The target is a bacterial Rrf2 family transcriptional regulator.

Target sequence: MLKISSSGEYALLLVKHLIHNPGTHTINAISEKLGIKEPFLRKTANKLEKTGIIISHKGRYGGVELVKKDISVYDILSAVGEDLSIAVCSHGTCSSSETCGITPTIANIQRGFDTILKITRL

Starting minibinder sequence: NESELEELIKELEKLLNELSELYSEYSDEFNKFINPVKNSKISSEKFIIFFRGMIKVLKIILKLSKKKKQ

Predicted complex (target, then binder):
Amino acid sequence: MLKISSSGEYALLLVKHLIHNPGTHTINAISEKLGIKEPFLRKTANKLEKTGIIISHKGRYGGVELVKKDISVYDILSAVGEDLSIAVCSHGTCSSSETCGITPTIANIQRGFDTILKITRL
Amino acid sequence: NESELEELIKELEKLLNELSELYSEYSDEFNKFINPVKNSKISSEKFIIFFRGMIKVLKIILKLSKKKKQ
């Protein structure tokens, strides 16, 4: 089910920051600029690194750097594992016939939402 | 409840109209989405939760899009 987490929001802010501030930046510097505590940013950055959106540089002058510059909101949220689907009824959670009977309407809304996310940039 | 659903739909329409203005080259995509949202009178609690999630995401996108010229 679609529920944007703090991780999703932090991912959008982090990537936006790196798009507008090229080069390598420490998590501490980004934390101070964005007002997001370091542990949450490190968790978010790890997810973005695993998907190839950012890269981490080790050492004294290390930090994170944006690798993929042409990236949509859809790509960012997917990379941090946000469930962008309406599919409330993946299994056993949909017991209402009213909810199950609206599948064409749900599909249209999901398609439209996905399209909007894919066209938006930071 | 149905009153909450109507409020969520109105807020979604407002957000989509604002985003359509910011992304004017994609206004057709936003307009195609607005009508299904307006006409989705589904009183399921699960669907209301999804609409709340959509509003939250769209508000973040709108906020970040308005500030991209810093």

Every structure and binding outcome here is computed, and none is measured.

## Trial 1

Q: In the binder's third helix, Val57 touches target Ile4 and Phe113, while Leu58 grazes target Phe113 and Ile116. What does p.Val57Ile + p.Leu58Val do?

A: The pair is predicted to be neutral, so the starting design remains the current lead. Ile57 adds target Leu2 and Leu77, while Val58 only grazes Phe113. Two binder phenylalanines lose target Ile109, perhaps offsetting the gains.

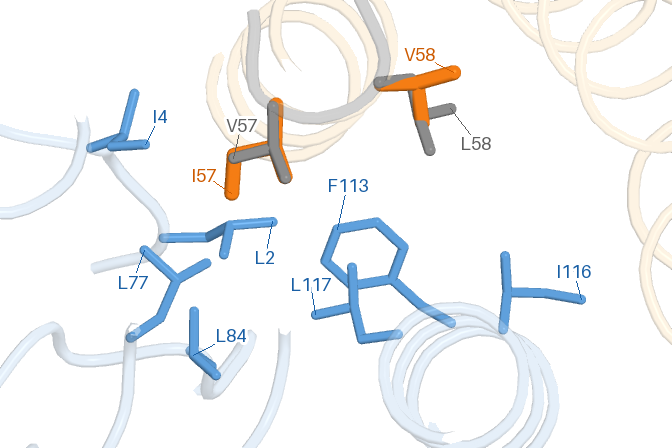
p.Val57Ile + p.Leu58Val near target Leu2, Ile4, Leu77 and Phe113, with old side chains gray, new ones orange and target residues blue. Dashes in these pictures mark polar contacts in a single prediction; only those that persist from model to model count as bonds in the text.

## Trial 2

Q: Binder Phe30, in helix 2, contacts target Ile116 and Ile119. In helix 3, Phe47 meets target Ile86 and Ile109, Gly53 skims Leu2, and Val57 meets Ile4 and Phe113. How does p.Phe30Val + p.Phe47Tyr + p.Gly53Ala + p.Val57Gln fare?

A: It is predicted to be deleterious and is dropped. The binder shifts: Val30 barely reaches target Ile119, Tyr47 moves to Ile102 and Ile106, and Ala53 still skims Leu2. Gln57 hydrogen-bonds to the target's Ile4 backbone but leaves Phe113. Poorer hydrophobic packing may be responsible, though no replacement is isolated.

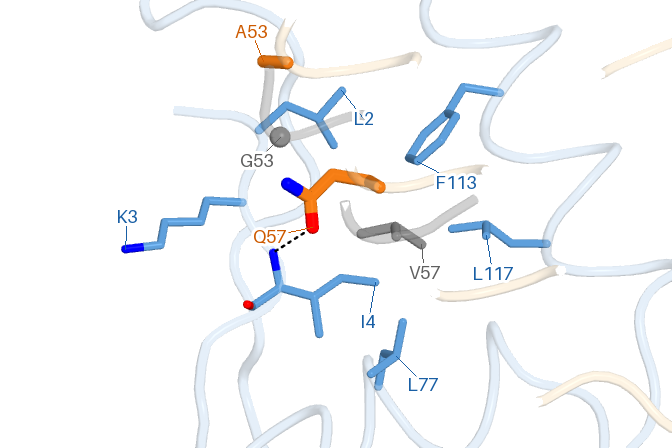
p.Gly53Ala + p.Val57Gln beside target Leu2, Lys3, Ile4 and Phe113.

## Trial 3

Q: Binder Leu64, in helix 3, rests against target Leu12, Lys16 and Leu122, and its backbone hydrogen-bonds to Lys16. What follows from p.Leu64Trp?

A: The replacement is predicted to be deleterious, so leucine stays. Trp64 adds target Leu13 but loses the hydrogen bond, and binder Tyr23 loses target Thr120 and Arg121. Accommodating the bulky indole may disturb how the binder sits.

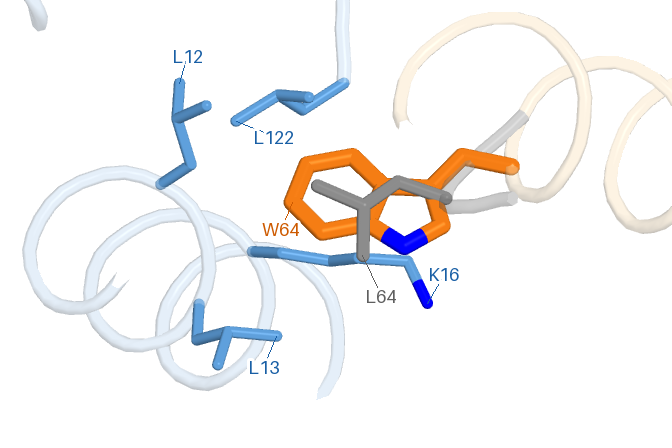
p.Leu64Trp among target Leu12, Leu13, Lys16 and Leu122.

## Trial 4

Q: Binder loop residue Tyr23 touches target Thr120 and hydrogen-bonds to the Arg121 backbone. Binder Phe33, in helix 2, covers target Ile109, Gly112, Phe113 and Ile116. What is expected of p.Tyr23Phe + p.Phe33Tyr?

A: Predicted to be deleterious, the pair is discarded. Phe23, lacking the hydroxyl, makes no lasting contact. Tyr33 keeps target Gly112 but trades the hydrophobic residues for Asn108 and Arg111, possibly because its hydroxyl favors polar surroundings. Either change could explain the result.

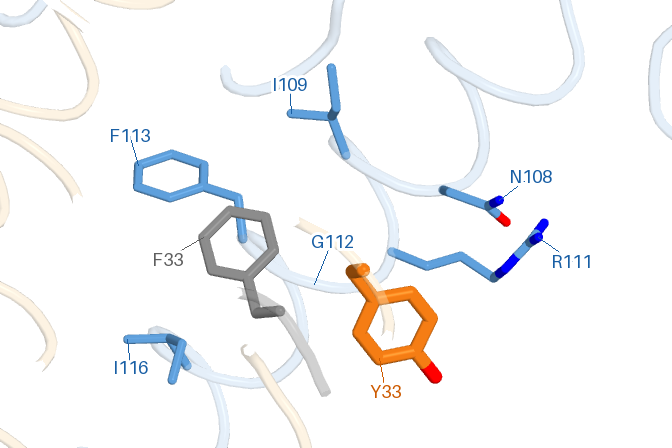
p.Phe33Tyr with target Asn108, Ile109, Arg111, Gly112, Phe113 and Ile116.

## Trial 5

Q: Binder Pro36, in helix 2, only brushes target Ile109. What is the effect of p.Pro36Ala?

A: It is predicted to be beneficial and enters the current lead. Ala36 itself merely brushes target Asn108 and Ile109, but binder Tyr23 and Glu29 now reach target Ile119. Proline cannot donate a helical backbone hydrogen bond, so alanine may help the helix settle against the target.

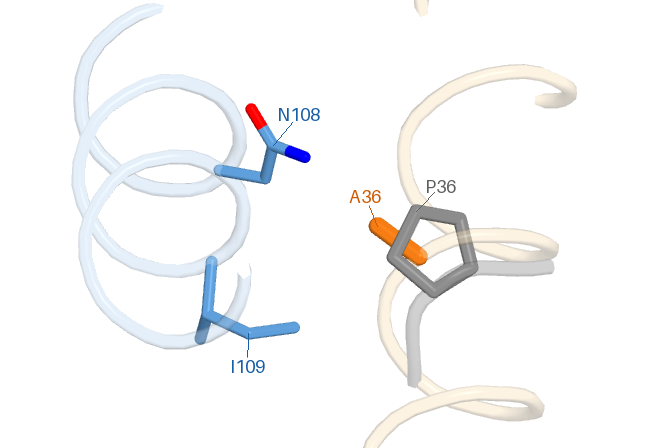
p.Pro36Ala next to target Asn108 and Ile109.

## Trial 6

Q: Binder loop residue Tyr26 lies against target Ile119, while Lys46, in binder helix 3, has no consistent partner. How does p.Tyr26Asn + p.Lys46Glu compare?

A: The change is predicted to be neutral and is not retained. Asn26 keeps target Ile119 and Glu46 reaches target Val88. Position 26 apparently manages without a large ring.

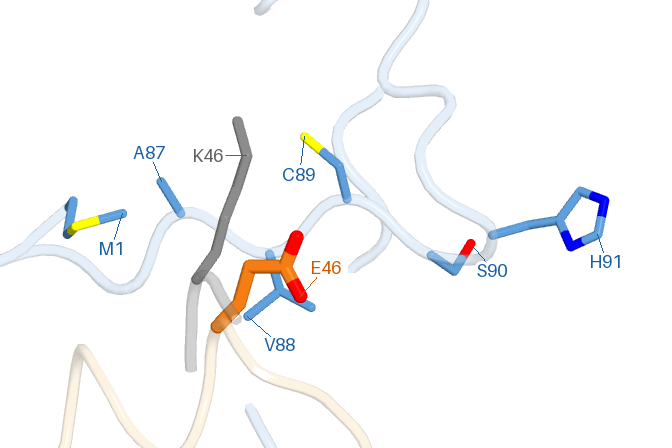
p.Lys46Glu near target Met1, Val88 and His91.

## Trial 7

Q: In binder helix 3, Phe50 contacts target Leu2, Ile86, Ile109 and Phe113, and Ile60 contacts target Glu9. What happens with p.Phe50Gln + p.Ile60Leu?

A: Together they are predicted to be beneficial, and both are carried forward. Gln50 touches target Met1 and Ile86 and hydrogen-bonds to the Leu2 backbone, while Leu60 adds target Leu12. An amide plausibly suits the available backbone of this target loop, but the leucine's extra packing could matter too.

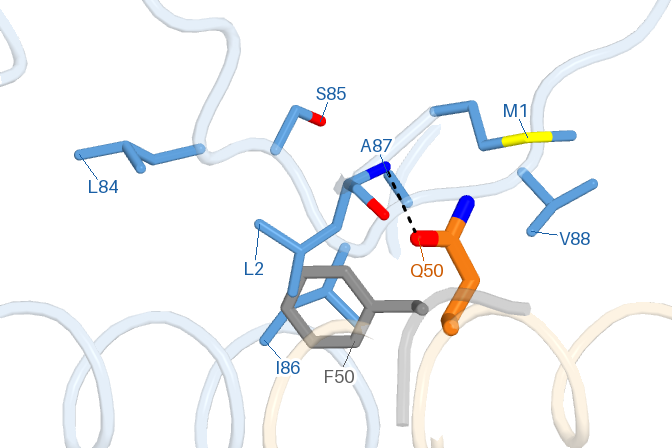
p.Phe50Gln with target Met1, Leu2, Ile86 and Ala87.

## Trial 8

Q: Binder loop residue Ile42 touches target Thr105, and binder Leu64 still meets target Leu12, Lys16 and Leu122. What does p.Ile42Met + p.Leu64Tyr bring?

A: The result is predicted to be neutral, leaving the current lead unchanged. Met42 keeps target Thr105. Tyr64 loses target Leu122 but adds Leu13 and a hydrogen bond to Glu9, retaining Leu12 and the backbone bond to Lys16. These exchanges may cancel out.

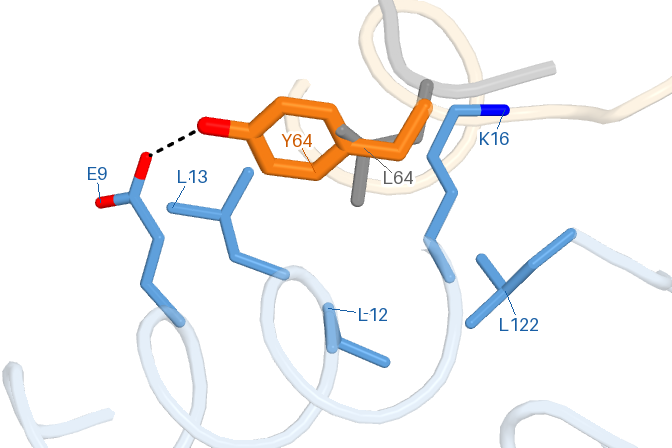
p.Leu64Tyr among target Glu9, Leu12, Leu13, Lys16 and Leu122.

## Trial 9

Q: Binder Tyr23 engages target Ile119, Thr120 and the Arg121 backbone, and Tyr26 also meets Ile119. Binder Phe33 covers the patch around target Phe113, and Lys67, in helix 3, grazes target Lys16. What about p.Tyr23Phe + p.Tyr26Lys + p.Phe33Leu + p.Lys67Asn?

A: This set is predicted to be deleterious and is left behind. Binder Lys26, Leu33 and Asn67 keep their predecessors' partners, but Phe23 loses the hydrogen bond and only grazes target Thr120. The missing hydroxyl is a plausible cause, though the other replacements may contribute.

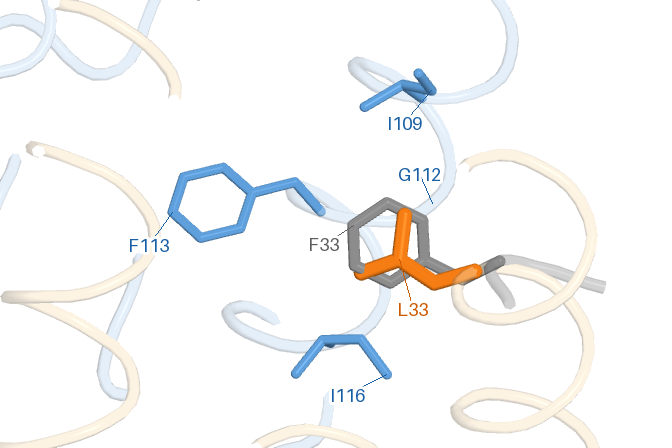
p.Phe33Leu against target Ile109, Gly112, Phe113 and Ile116.

## Trial 10

Q: Phe47, in binder helix 3, now rests on target Val88 and Ile106. How does p.Phe47Asp turn out?

A: It is predicted to be neutral, and phenylalanine stays. Asp47 scarcely reaches target Ile106, while binder Gln50 gains a hydrogen bond to the target's Ser85 backbone. The ring seems dispensable, or the new bond compensates.

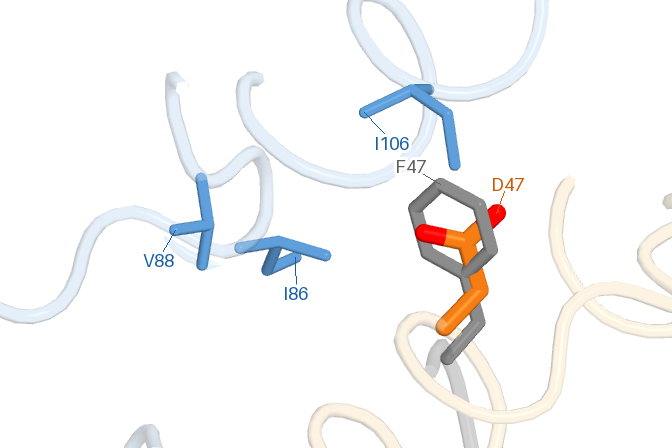
p.Phe47Asp near target Ile86, Val88 and Ile106.

## Trial 11

Q: Binder Phe33 spans Ile109, Gly112, Phe113 and Ile116 on a target helix. What does p.Phe33Ile do alone?

A: Isoleucine is predicted to be deleterious and is not adopted. It loses target Ile109, and binder Ile42 loses target Thr105. A flat ring probably fills the space over the target's glycine better than a shorter, branched side chain.

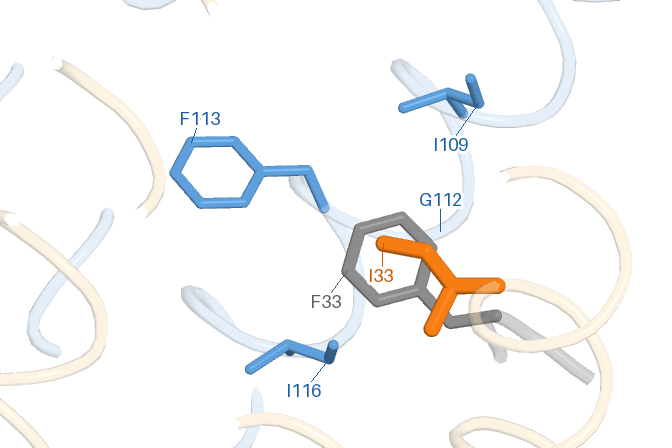
p.Phe33Ile facing target Ile109, Gly112, Phe113 and Ile116.

## Trial 12

Q: Binder Leu64 sits among target Leu12, Lys16 and Leu122. What is the outcome of p.Leu64Arg?

A: This replacement is predicted to be deleterious, so the current lead stands. Arg64 touches target Leu13 and Leu122 and keeps the backbone bond, but no longer nestles against Leu12 or Lys16. A positive charge likely fits poorly among leucines and beside a lysine.

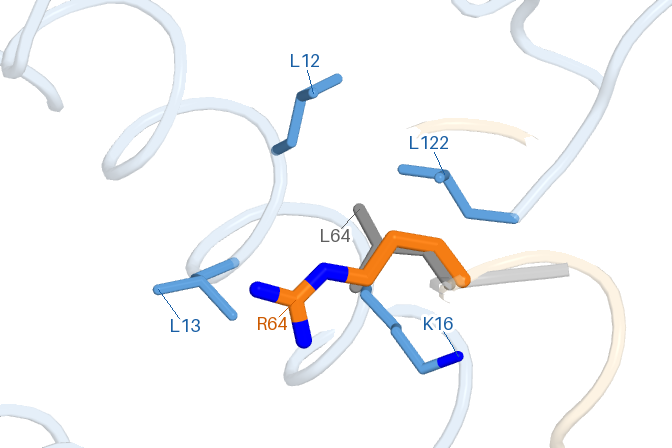
p.Leu64Arg with target Leu12, Leu13, Lys16 and Leu122.

## Trial 13

Q: Binder Tyr26 contacts target Ile119 from its loop, and Gly53, in helix 3, hardly reaches target Leu2. How does p.Tyr26His + p.Gly53Glu fare?

A: The pair is predicted to be beneficial and joins the current lead. His26 keeps target Ile119, while Glu53 lies along target Leu2 and Lys3 and hydrogen-bonds to the Ile4 backbone. These contacts, and glutamate's greater helix propensity, suggest position 53 contributes, although neither replacement is tested alone.

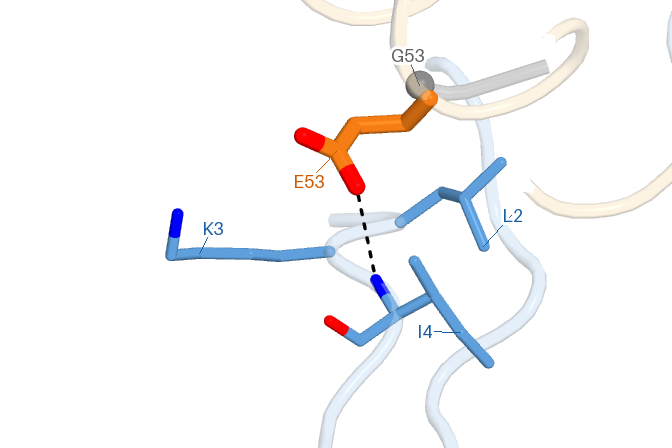
p.Gly53Glu alongside target Leu2, Lys3 and Ile4.

## Trial 14

Q: Binder Tyr23 bonds to the target's Arg121 backbone. In binder helix 3, Phe51 touches target Ile109, Met54 bridges target Leu2, Ile86, Ile109 and Phe113, and Lys56 meets target Ile4. What follows from p.Tyr23Asn + p.Phe51Ile + p.Met54Gly + p.Lys56Gln?

A: The combination is predicted to be deleterious and is dropped. Asn23 only skims target Ile119, Gly54 only skims target Leu2, and Ile51 and Gln56 have no stable partners. Removing methionine probably leaves a cavity, but the losses cannot be separated.

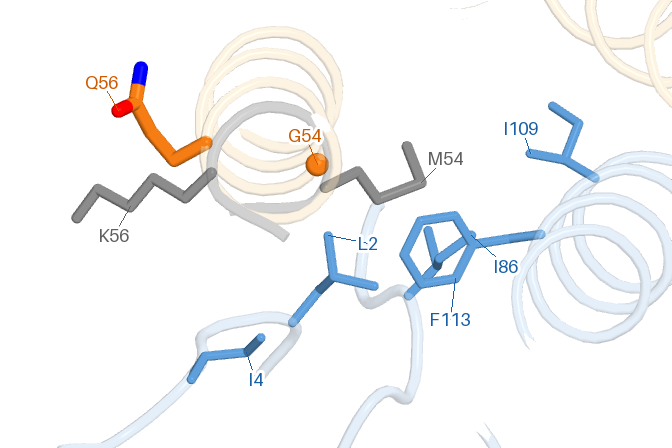
p.Met54Gly + p.Lys56Gln with target Leu2, Ile4, Ile86, Ile109 and Phe113.

## Trial 15

Q: Leu16, in binder helix 1, lightly touches target Ile116. What does p.Leu16Ile change?

A: Its effect is predicted to be neutral, and leucine is kept. Isoleucine makes the same faint contact, as might be expected of a similar side chain at the interface's edge.

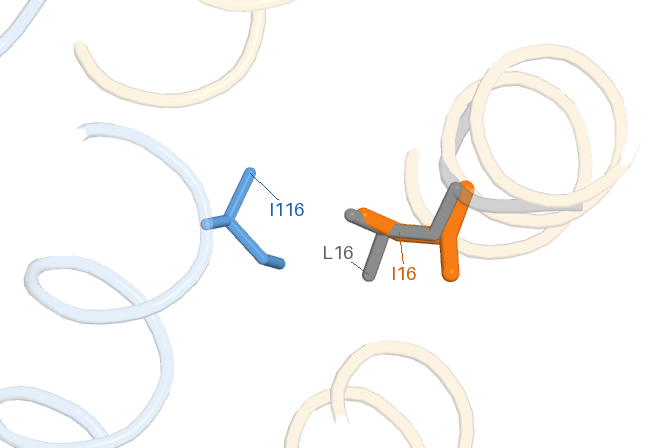
p.Leu16Ile near target Ile116.

## Trial 16

Q: In binder helix 3, Lys63 has no persistent target contact and Ser65 brushes target Arg121. What is expected of p.Lys63Arg + p.Ser65Val?

A: Predicted to be neutral, the pair is not carried forward. Arg63 also finds no partner. Val65 gains target Leu122, a hydrophobic contact that seems too minor to matter here.

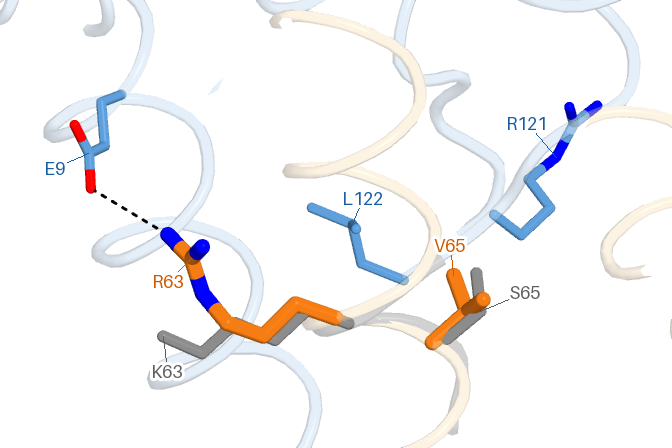
p.Lys63Arg + p.Ser65Val with target Glu9, Arg121 and Leu122.

## Trial 17

Q: Along binder helix 3, Phe47 contacts target Ala87, Ile102 and Ile106, Ser65 grazes target Arg121, Lys67 grazes target Lys16, and Lys68 meets target Leu122. What happens with p.Phe47Met + p.Ser65Val + p.Lys67Glu + p.Lys68Ser?

A: The set is predicted to be beneficial and becomes part of the current lead. Met47 settles on target Ile86, and Val65 brushes the target's C-terminus. Glu67 forms a salt bridge with target Lys16 and Ser68 hydrogen-bonds to target His20, although binder Leu64 loses its backbone bond. Exchanging like charges for opposite ones plausibly helps, but no single replacement can be credited.

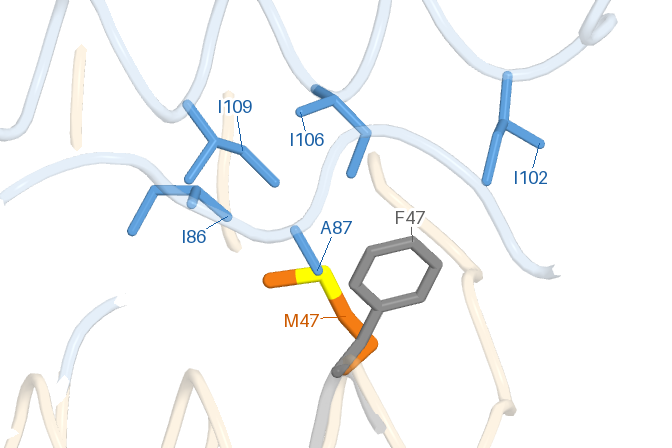
p.Phe47Met near target Ile86, Ala87, Ile102 and Ile106.

## The resulting design

The best design combines the replacements from trials 5, 7, 13 and 17. It is predicted to be far better than the start, and its interface is modelled with confidence.

Final sequence: NESELEELIKELEKLLNELSELYSEHSDEFNKFINAVKNSKISSEKMIIQFREMIKVLKLILKLVKESKQ

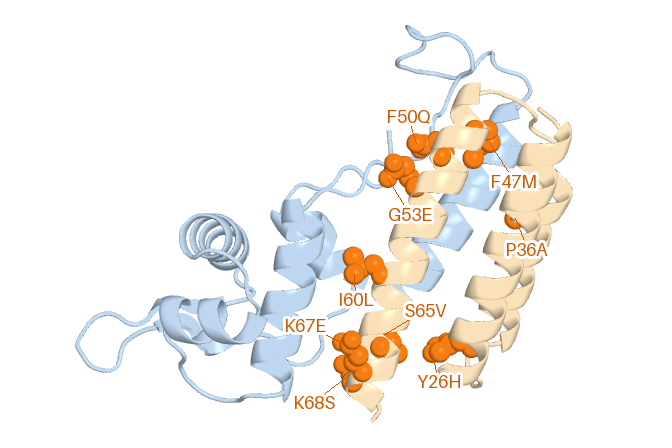
The final complex, with the target pale blue, the binder pale orange and side chains that differ from the start as orange spheres.

## What the target wants

The predictions favor a hydrophobic center over target Ile109, Phe113 and Ile116. Binder Phe33 has the most direct support, with Phe30, Phe51, Met54 and Val57 supplying further nonpolar contact. At binder position 64, leucine suits the patch around target Leu12, and tyrosine appears tolerated.

Around that center, they favor polar side chains that reach target backbone: binder Tyr23 to Arg121, Gln50 to Leu2 and Ala87, and Glu53 to Ile4. An acid at binder position 67 complements target Lys16, and serine at 68 pairs with target His20. All these polar preferences are inferred from combined replacements. Binder positions 26 and 47 appear more permissive.

The predictions argue against proline at binder position 36, where alanine does better, against isoleucine at 33, and against tryptophan or arginine at 64. Less directly, they disfavor replacing Tyr23 or shrinking Phe30 and Met54.